Student: The target is a DUF6869 domain-containing protein from Xanthomonadaceae. Its largely helical site mixes greasy and aromatic side chains with glutamates, so how can a nanobody cover the nonpolar surface without stranding those charges away from water?

The target sequence is: MDRWSSIGEWADAYIRVYDQDASLDETHPDYLAAYEFMVELVGPAAEECWDGILAVVERRPSEKVLGMLAAGPVEDLINHSGNEFIDRIEERSRRDPFFRQMLHGVWESGSREVWARVEAARGVNGNAA

The starting nanobody is: QVQLQESGGGLVQPGGSLRLSCAASGRTISTDHASWFRQAPGKEREFVAVAFSSPDVTFYADSVQGRFTVSRDDAKNTVYLQMNSLKPEDTAVYYCAILHIGESGRLSLYWGQGTQVTVSA

Predicted starting complex, target first:
């Protein structure tokens, strides 16, 4: 399976696992795919992690899924690879209001410099709250 | 401070067995997912097995299904990988990983430093 096709399947599984009123349980095959996304891509495969984040956001999932994505993979990417991805975070935030809204679920993370840029990119004035 | 200590690796002949252990300290792993990954020389790290936090929920990579058994002893805060019918292709550094996924989605991911398994005639 080529890389892009595999990441799309992982994004679909991630959404199915967390988009339910109660998350899918650990015996469901989608749970393993979501698990692999979080363990294999977050940190060691930062480029694939970025692609996975975008794949999830592009599918316009529920607020619950976006919150999970922000708190988990996105925050972890910022912590471990913030310097490498901050330009892309800013660029995507400028052109995608949905991505920008998702960033409000990210807690302070990364270096002081990176975090200041994330805050600026997502709109930290009172109008966003 | 969370630490994962793998042990049980070594040199073994094809067809032999080894049992790996991953002892966790600094956190109780009973609500964590526990998994094993491996990395052979010149290859990317690959999934081997996972024991999810729910009792008896396990999954395996196709290449090890039927030969390897992952288990956990939450009272001992330890994860195991029983490896039987070992093949030269199983030669790798084996890593354990512990992941907690909070209700908010926040991840707590920890890796061990790895233990070498060498399967050679």
């Amino acid at each position: 399976m080529d890389r892009w096709s595999s990441i799309g399947e992982w994004a679909d599984a991630y959404i199915r696992v967390y988009d339910q009123d109660a998350s899918l349980d650990e015996t469901h095959p989608d749970y393993l795919a979501a698990y692999e996304f979080m363990v294999e891509l977050v940190g060691p495969a930062a480029e694939e992690c970025w692609d996975g984040i975008l794949a999830v956001v592009e599918r316009r999932p529920s607020e619950k899924v976006l919150g999970m994505l922000a708190a988990g993979p996105v925050e972890d990417l910022i912590n471990h690879s913030g310097n490498e991805f901050i330009d892309r975070i800013e660029e995507r935030s400028r052109r995608d209001p949905f991505f920008r809204q998702m960033l409000h679920g990210v807690w302070e993370s990364g270096s002081r410099e990176v975090w200041a840029r994330v805050e600026a990119a997502r709109g930290v004035n009172g109008n966003a709250a | 401070q969370v630490q994962l200590q793998e042990s049980g690796g070594g040199l073994v002949q094809p067809g032999g067995s080894l049992r790996l252990s991953c002892a966790a300290s600094g956190r109780t792993i009973s609500t964590d997912h526990a998994s094993w990954f491996r990395q052979a020389p010149g290859k990317e790290r690959e999934f081997v097995a996972v024991a999810f936090s729910s009792p008896d929920v396990t999954f395996y990579a196709d290449s090890v299904q039927g030969r390897f058994t992952v288990s956990r002893d939450d009272a001992k805060n330890t994860v195991y990988l029983q490896m039987n019918s070992l093949k030269p292709e199983d030669t790798a550094v084996y890593y354990c990983a512990i992941l907690h996924i909070g209700e908010s989605g926040r991840l707590s991911l920890y890796w061990g430093q790895g233990t070498q398994v060498t399967v050679s005639a």

Tutor: Every structure and outcome here is computed, with rankings drawn from predicted interface scores and no affinity measured. Numbering is sequential along each chain and follows no antibody scheme.

At the start, the binder's CDR1 and CDR2 loops gather around target Glu26, Tyr31, Leu32 and Tyr35. Framework aromatics rest on target Leu32 and Val39, while CDR3 extends across target Met38 and Gly72 toward Glu75 and Trp107. This is our first working design, and all mutations are in the binder.

Student: What happens with p.Gly102Gln and p.Leu107Phe together in CDR3?

Tutor: The variant ranks worse. Position 102 makes no lasting contact as either glycine or glutamine. Phenylalanine keeps leucine's packing against target Met38 and Gly72 and also reaches Pro73 and Asp76, but the broader footprint brings no net benefit.

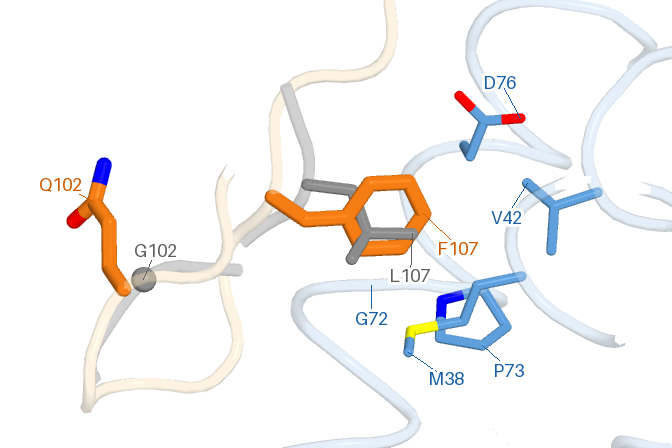
The mutations p.Gly102Gln and p.Leu107Phe, with old side chains gray, new ones orange, and target Met38, Gly72, Pro73 and Asp76 blue. Throughout, dashed lines are the polar contacts of just the one model drawn; the discussion ignores those that don't recur across predictions.

Student: And p.Leu107Phe alone?

Tutor: It is also inferior by the score. The ring leaves target Met38, which binder Leu99 now touches, and lies against target Val42, Gly72, Pro73 and Asp76. A rigid, flat ring may fit this surface less well than branched leucine.

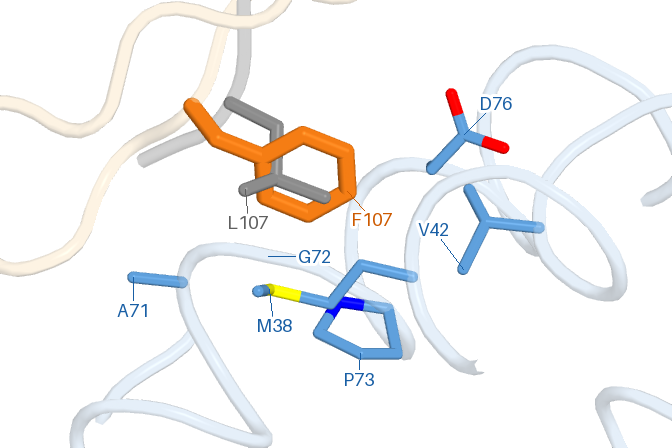
The mutation p.Leu107Phe, with target Met38, Val42, Gly72, Pro73 and Asp76.

Student: How does p.Ser53Gln fare in CDR2?

Tutor: It ranks about the same, so serine stays. Serine hydrogen-bonds to target Glu26, and the glutamine variant keeps a link to that residue through a backbone hydrogen bond, which may explain the tolerance.

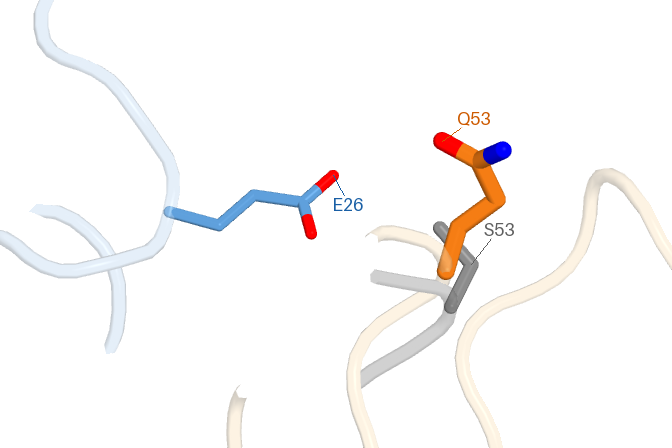
The mutation p.Ser53Gln, with target Glu26.

Student: What about p.Gly102Ser with p.Leu107Tyr?

Tutor: The pair is predicted to weaken binding. Position 102 again has no stable partner. Tyrosine adds target Pro73 to leucine's contacts with Met38 and Gly72, while binder His33 loses its packing on target Glu26. This fits a preference for leucine over an aromatic ring, though neither mutation is isolated.

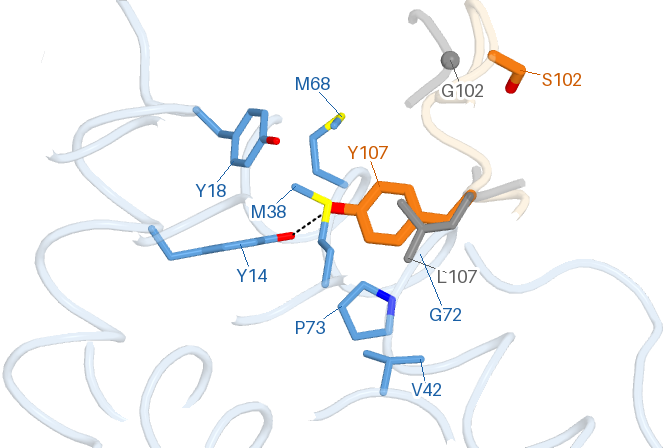
The mutations p.Gly102Ser and p.Leu107Tyr, with target residues including Met38, Gly72 and Pro73.

Student: Suppose p.His33Met in CDR1 accompanies p.Val57His in CDR2.

Tutor: That variant ranks far worse. Histidine at 33 packs against target Glu26, Tyr31 and Tyr35 and hydrogen-bonds to Tyr31, while valine at 57 touches target Glu26 and Thr27. The variant cannot be placed reliably, so its contacts are unknown. Losing histidine's polar ring is a plausible cause, but either mutation could contribute.

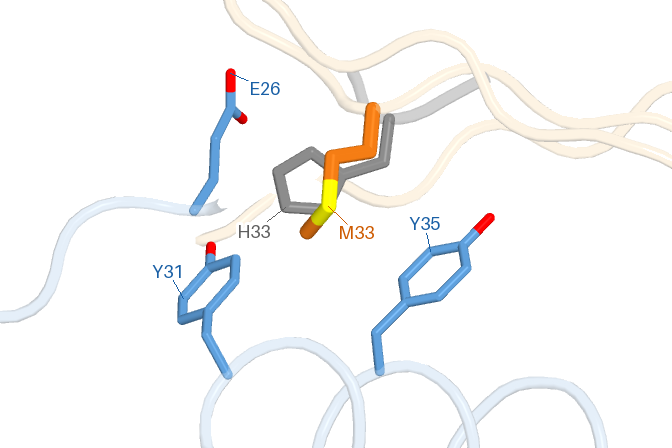
The mutation p.His33Met, with target Glu26, Tyr31 and Tyr35.

Student: What does p.Leu99Ile do in CDR3?

Tutor: The variant is predicted to bind worse. Both isomers sit against target Tyr35 and Val39, so the contacts do not explain the difference. Isoleucine branches nearer the backbone, which might constrain its fit.

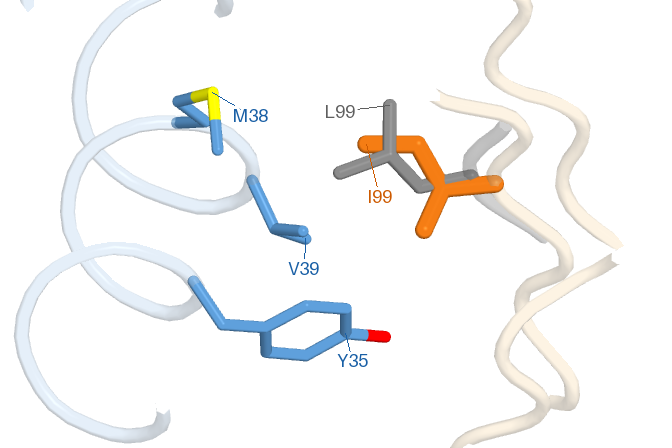
The mutation p.Leu99Ile, with target Tyr35, Met38 and Val39.

Student: And p.Ser35Tyr in CDR1 with p.Gly105His in CDR3?

Tutor: Together they are far inferior by the score. The binder's small serine nestles against target Tyr35 and hydrogen-bonds to it, while its glycine only grazes target Met68, Ala71 and Gly72. No trustworthy arrangement emerges for the variant. Both replacements add bulk, so crowding at either site is possible.

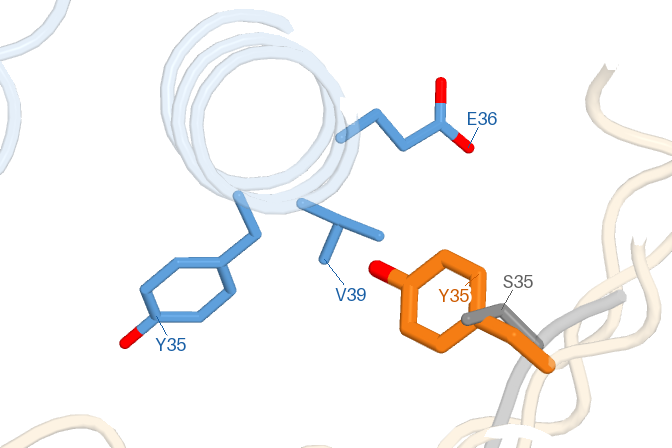
The binder mutation p.Ser35Tyr, with target Tyr35, Glu36 and Val39.

Student: How does p.Gly105Glu do by itself?

Tutor: It ranks worse. Glutamate turns glycine's glancing approach into packing on target Met68, and binder Phe47 gains target Glu36, but binder Ile101 loses target Met38. That lost nonpolar contact, or reduced loop flexibility, may outweigh the gains.

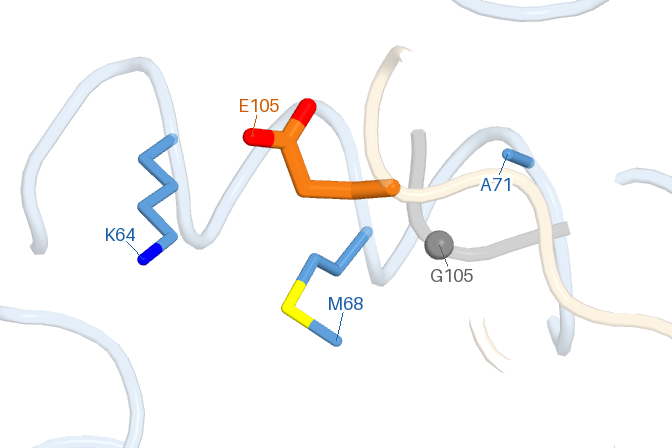
The binder mutation p.Gly105Glu, with target Lys64, Met68 and Ala71.

Student: What follows from p.Phe52Asp and p.Phe59Leu in CDR2?

Tutor: They are predicted to weaken binding greatly. Binder Phe52 spans target Glu26, Tyr31, Leu32 and Tyr35, and binder Phe59 covers target Thr27 and Leu32. The variant has no dependable docking position. Replacing a central ring with a negative charge near target Glu26 seems unfavorable, although the two effects cannot be separated.

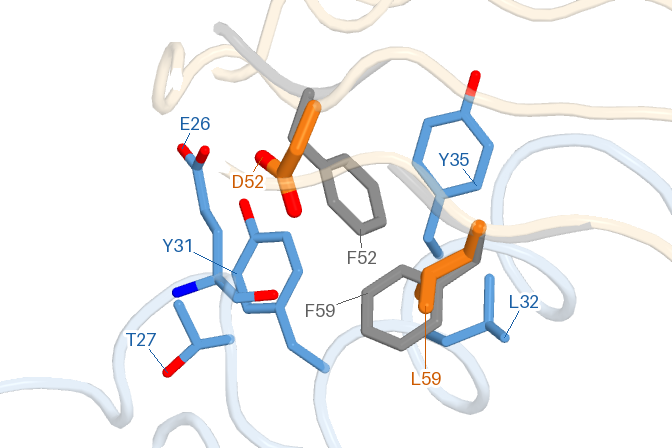
The mutations p.Phe52Asp and p.Phe59Leu laid onto the earlier design's pose, with target Glu26, Thr27, Tyr31, Leu32 and Tyr35.

Student: What about p.Ser104Arg in CDR3?

Tutor: It is predicted to strengthen binding and enters the working design. Serine merely brushes target Gly67, Met68 and Ala71. Arginine packs against target Ala71 and Trp107 and forms a salt bridge with Glu75, so its long stem and positive tip seem suited to this mixed patch. Binder Arg106 gives up its own bridge to that glutamate, and binder Phe47 gains contact with target Glu36.

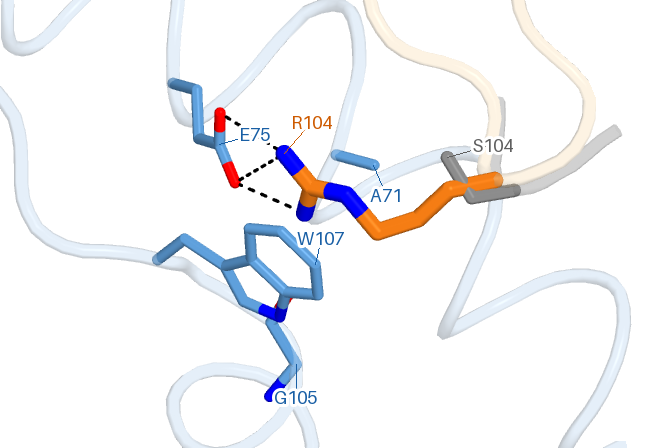
The mutation p.Ser104Arg, with target Ala71, Glu75, Gly105 and Trp107.

Student: With that arginine in place, how does p.Leu107Phe compare?

Tutor: It ranks far worse than the new working design. The ring keeps target Gly72 and Pro73 but trades Met38 for Val42, while binder Arg106 regains its bridge to target Glu75. Losing Met38 cannot be the whole story at this position, because the earlier aromatic variants that retain it also fall behind. Shape is a likelier common factor.

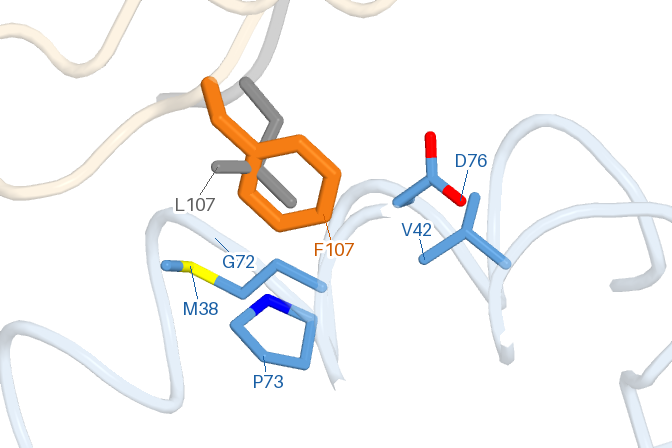
The mutation p.Leu107Phe, with target Met38, Val42, Gly72, Pro73 and Asp76.

Student: And p.Arg104Trp?

Tutor: That variant is inferior by the score. Tryptophan still touches target Trp107 but lacks arginine's packing on Ala71 and bridge to Glu75. Binder Arg106 takes over the bridge, which suggests that pairing this glutamate is only part of what arginine offers at 104.

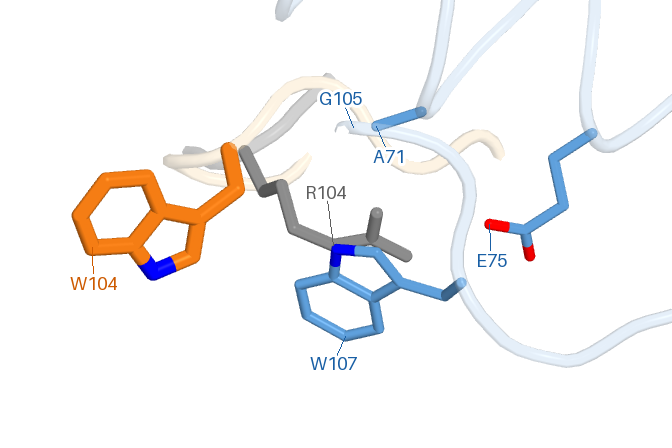
The mutation p.Arg104Trp, with target Ala71, Glu75, Gly105 and Trp107.

Student: What happens with p.Phe59Lys in CDR2 and p.Ala97Glu in CDR3?

Tutor: The variant is superior by the score, and both mutations join Arg104 in the working design. Lysine keeps phenylalanine's contact with target Leu32, presumably through its hydrocarbon stem, but loses Thr27. Alanine scarcely reaches target Tyr35 and Val39, whereas glutamate hydrogen-bonds to Tyr35. A carboxylate is a good acceptor for a tyrosine hydroxyl, but neither mutation can be credited alone.

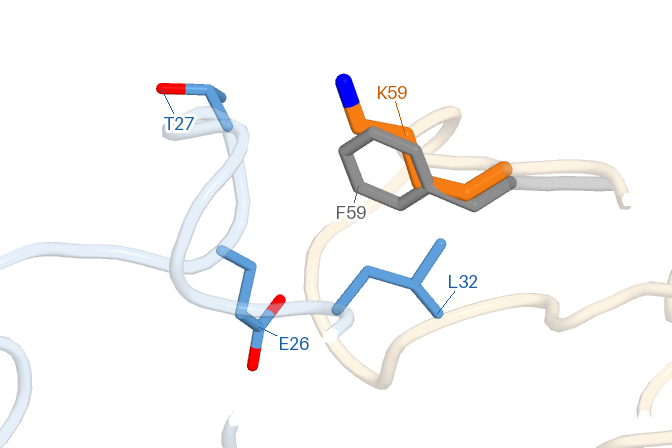
The mutation p.Phe59Lys, with target Glu26, Thr27 and Leu32.

Student: How does p.His33Ile fare on that background?

Tutor: The variant is predicted to bind far worse. Histidine lies against target Glu26, Tyr31 and Tyr35, and isoleucine's side chain cannot reproduce its hydrogen bond to Tyr31. The new complex is too uncertain to describe, but this single mutation suggests that histidine's flat shape, polarity or both matter.

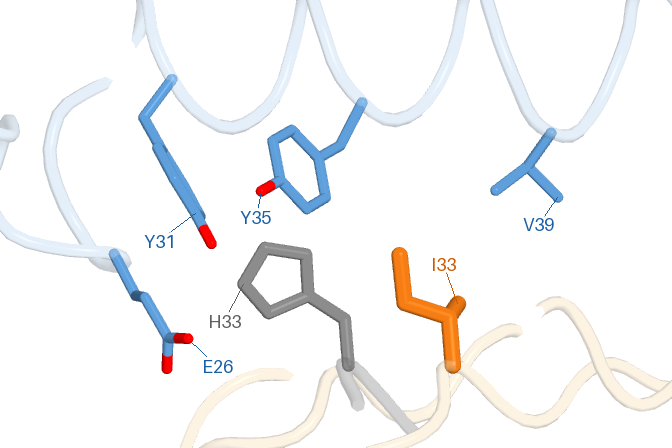
The mutation p.His33Ile, with target Glu26, Tyr31, Tyr35 and Val39.

Student: What about p.Ser53Tyr?

Tutor: It is far inferior by the score. Serine hydrogen-bonds to target Glu26, whereas the tyrosine variant finds no convincing placement. Since glutamine is tolerated in the starting design, the trouble may be the rigid ring more than extra length.

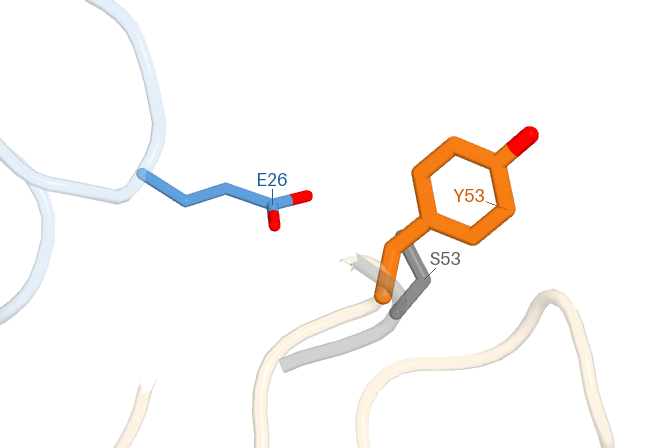
The mutation p.Ser53Tyr laid onto the earlier design's pose, with target Glu26.

Student: And p.Phe52Tyr?

Tutor: It is predicted to weaken binding sharply. The binder shifts, and the ring leaves target Glu26, Tyr31, Leu32 and Tyr35 to skim Asp19. Binder Phe47, Val57 and Lys59 also lose target Glu36, Thr27 and Leu32, respectively. The original niche may have neither room nor a partner for the added hydroxyl.

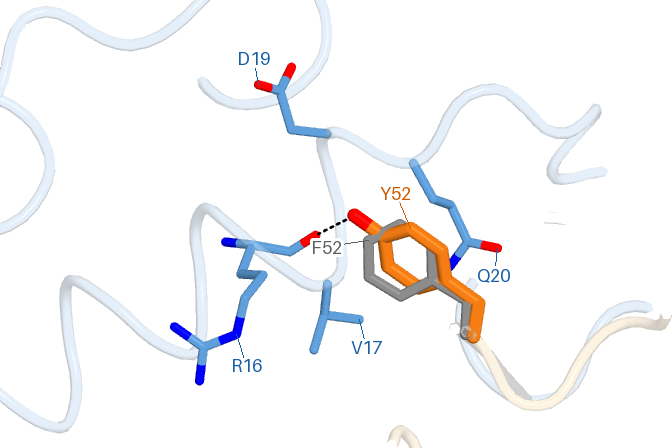
The mutation p.Phe52Tyr, with the old binder laid onto the new pose and target Arg16, Val17, Asp19 and Gln20.

Student: What does p.Arg104Gly do?

Tutor: It ranks far worse. In the working design, arginine packs on target Ala71 and Trp107, bridges to Glu75 and hydrogen-bonds to the backbone of target Gly105. Glycine only grazes target Gly67, Met68 and Ala71. Binder Arg106 picks up the Ala71 contact and the backbone bond, and binder Phe37 gains target Glu40, but binder Leu107 loses target Pro73. The rearrangement apparently cannot replace the missing side chain, and glycine may also loosen the loop.

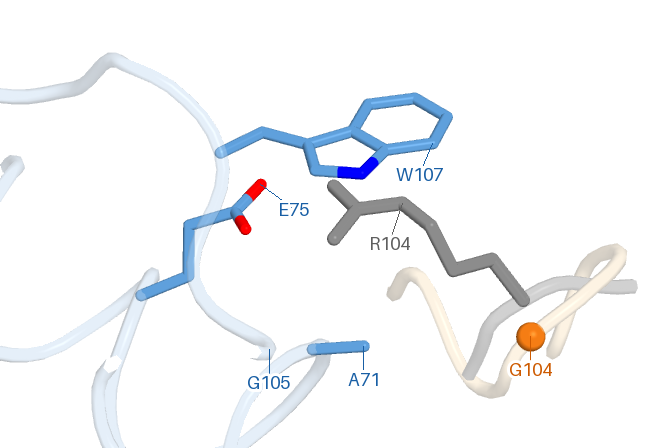
The mutation p.Arg104Gly, with target Ala71, Glu75, Gly105 and Trp107.

Student: Which design ranks best overall?

Tutor: The one carrying p.Phe59Lys, p.Ala97Glu and p.Ser104Arg. It is predicted to bind better than the start, and its interface is modelled with confidence.

Its sequence is: QVQLQESGGGLVQPGGSLRLSCAASGRTISTDHASWFRQAPGKEREFVAVAFSSPDVTKYADSVQGRFTVSRDDAKNTVYLQMNSLKPEDTAVYYCEILHIGERGRLSLYWGQGTQVTVSA

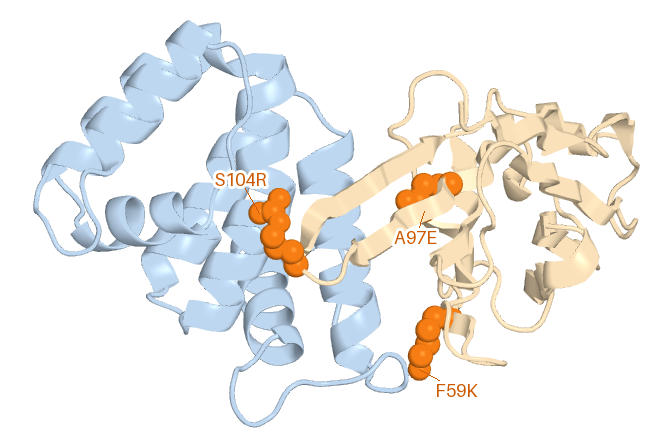
The whole final complex, with the target pale blue, the binder pale orange and the side chains that differ from the start as orange spheres.

Student: So what does this target want from a binder?

Tutor: Around target Glu26, Tyr31 and Tyr35, the predictions favor binder histidine at 33 and phenylalanine at 52, supported by small hydrogen-bonding serines at 35, 53 and 54. Glutamine is tolerated at 53 in the starting design. Binder Lys59 and Glu97 are favored as a pair, touching target Leu32 and hydrogen-bonding to target Tyr35, respectively.

Along CDR3, they favor leucines at 99 and 107 for the nonpolar surface, glycine at 105, and arginine at 104, which combines packing with a salt bridge to target Glu75. They argue against aromatic rings at binder positions 53 and 107, a hydroxyl on the ring at 52, isoleucine at 33 or 99, glutamate at 105, and tryptophan or glycine at 104. Matching the local shape and chemistry appears to matter more than touching additional residues.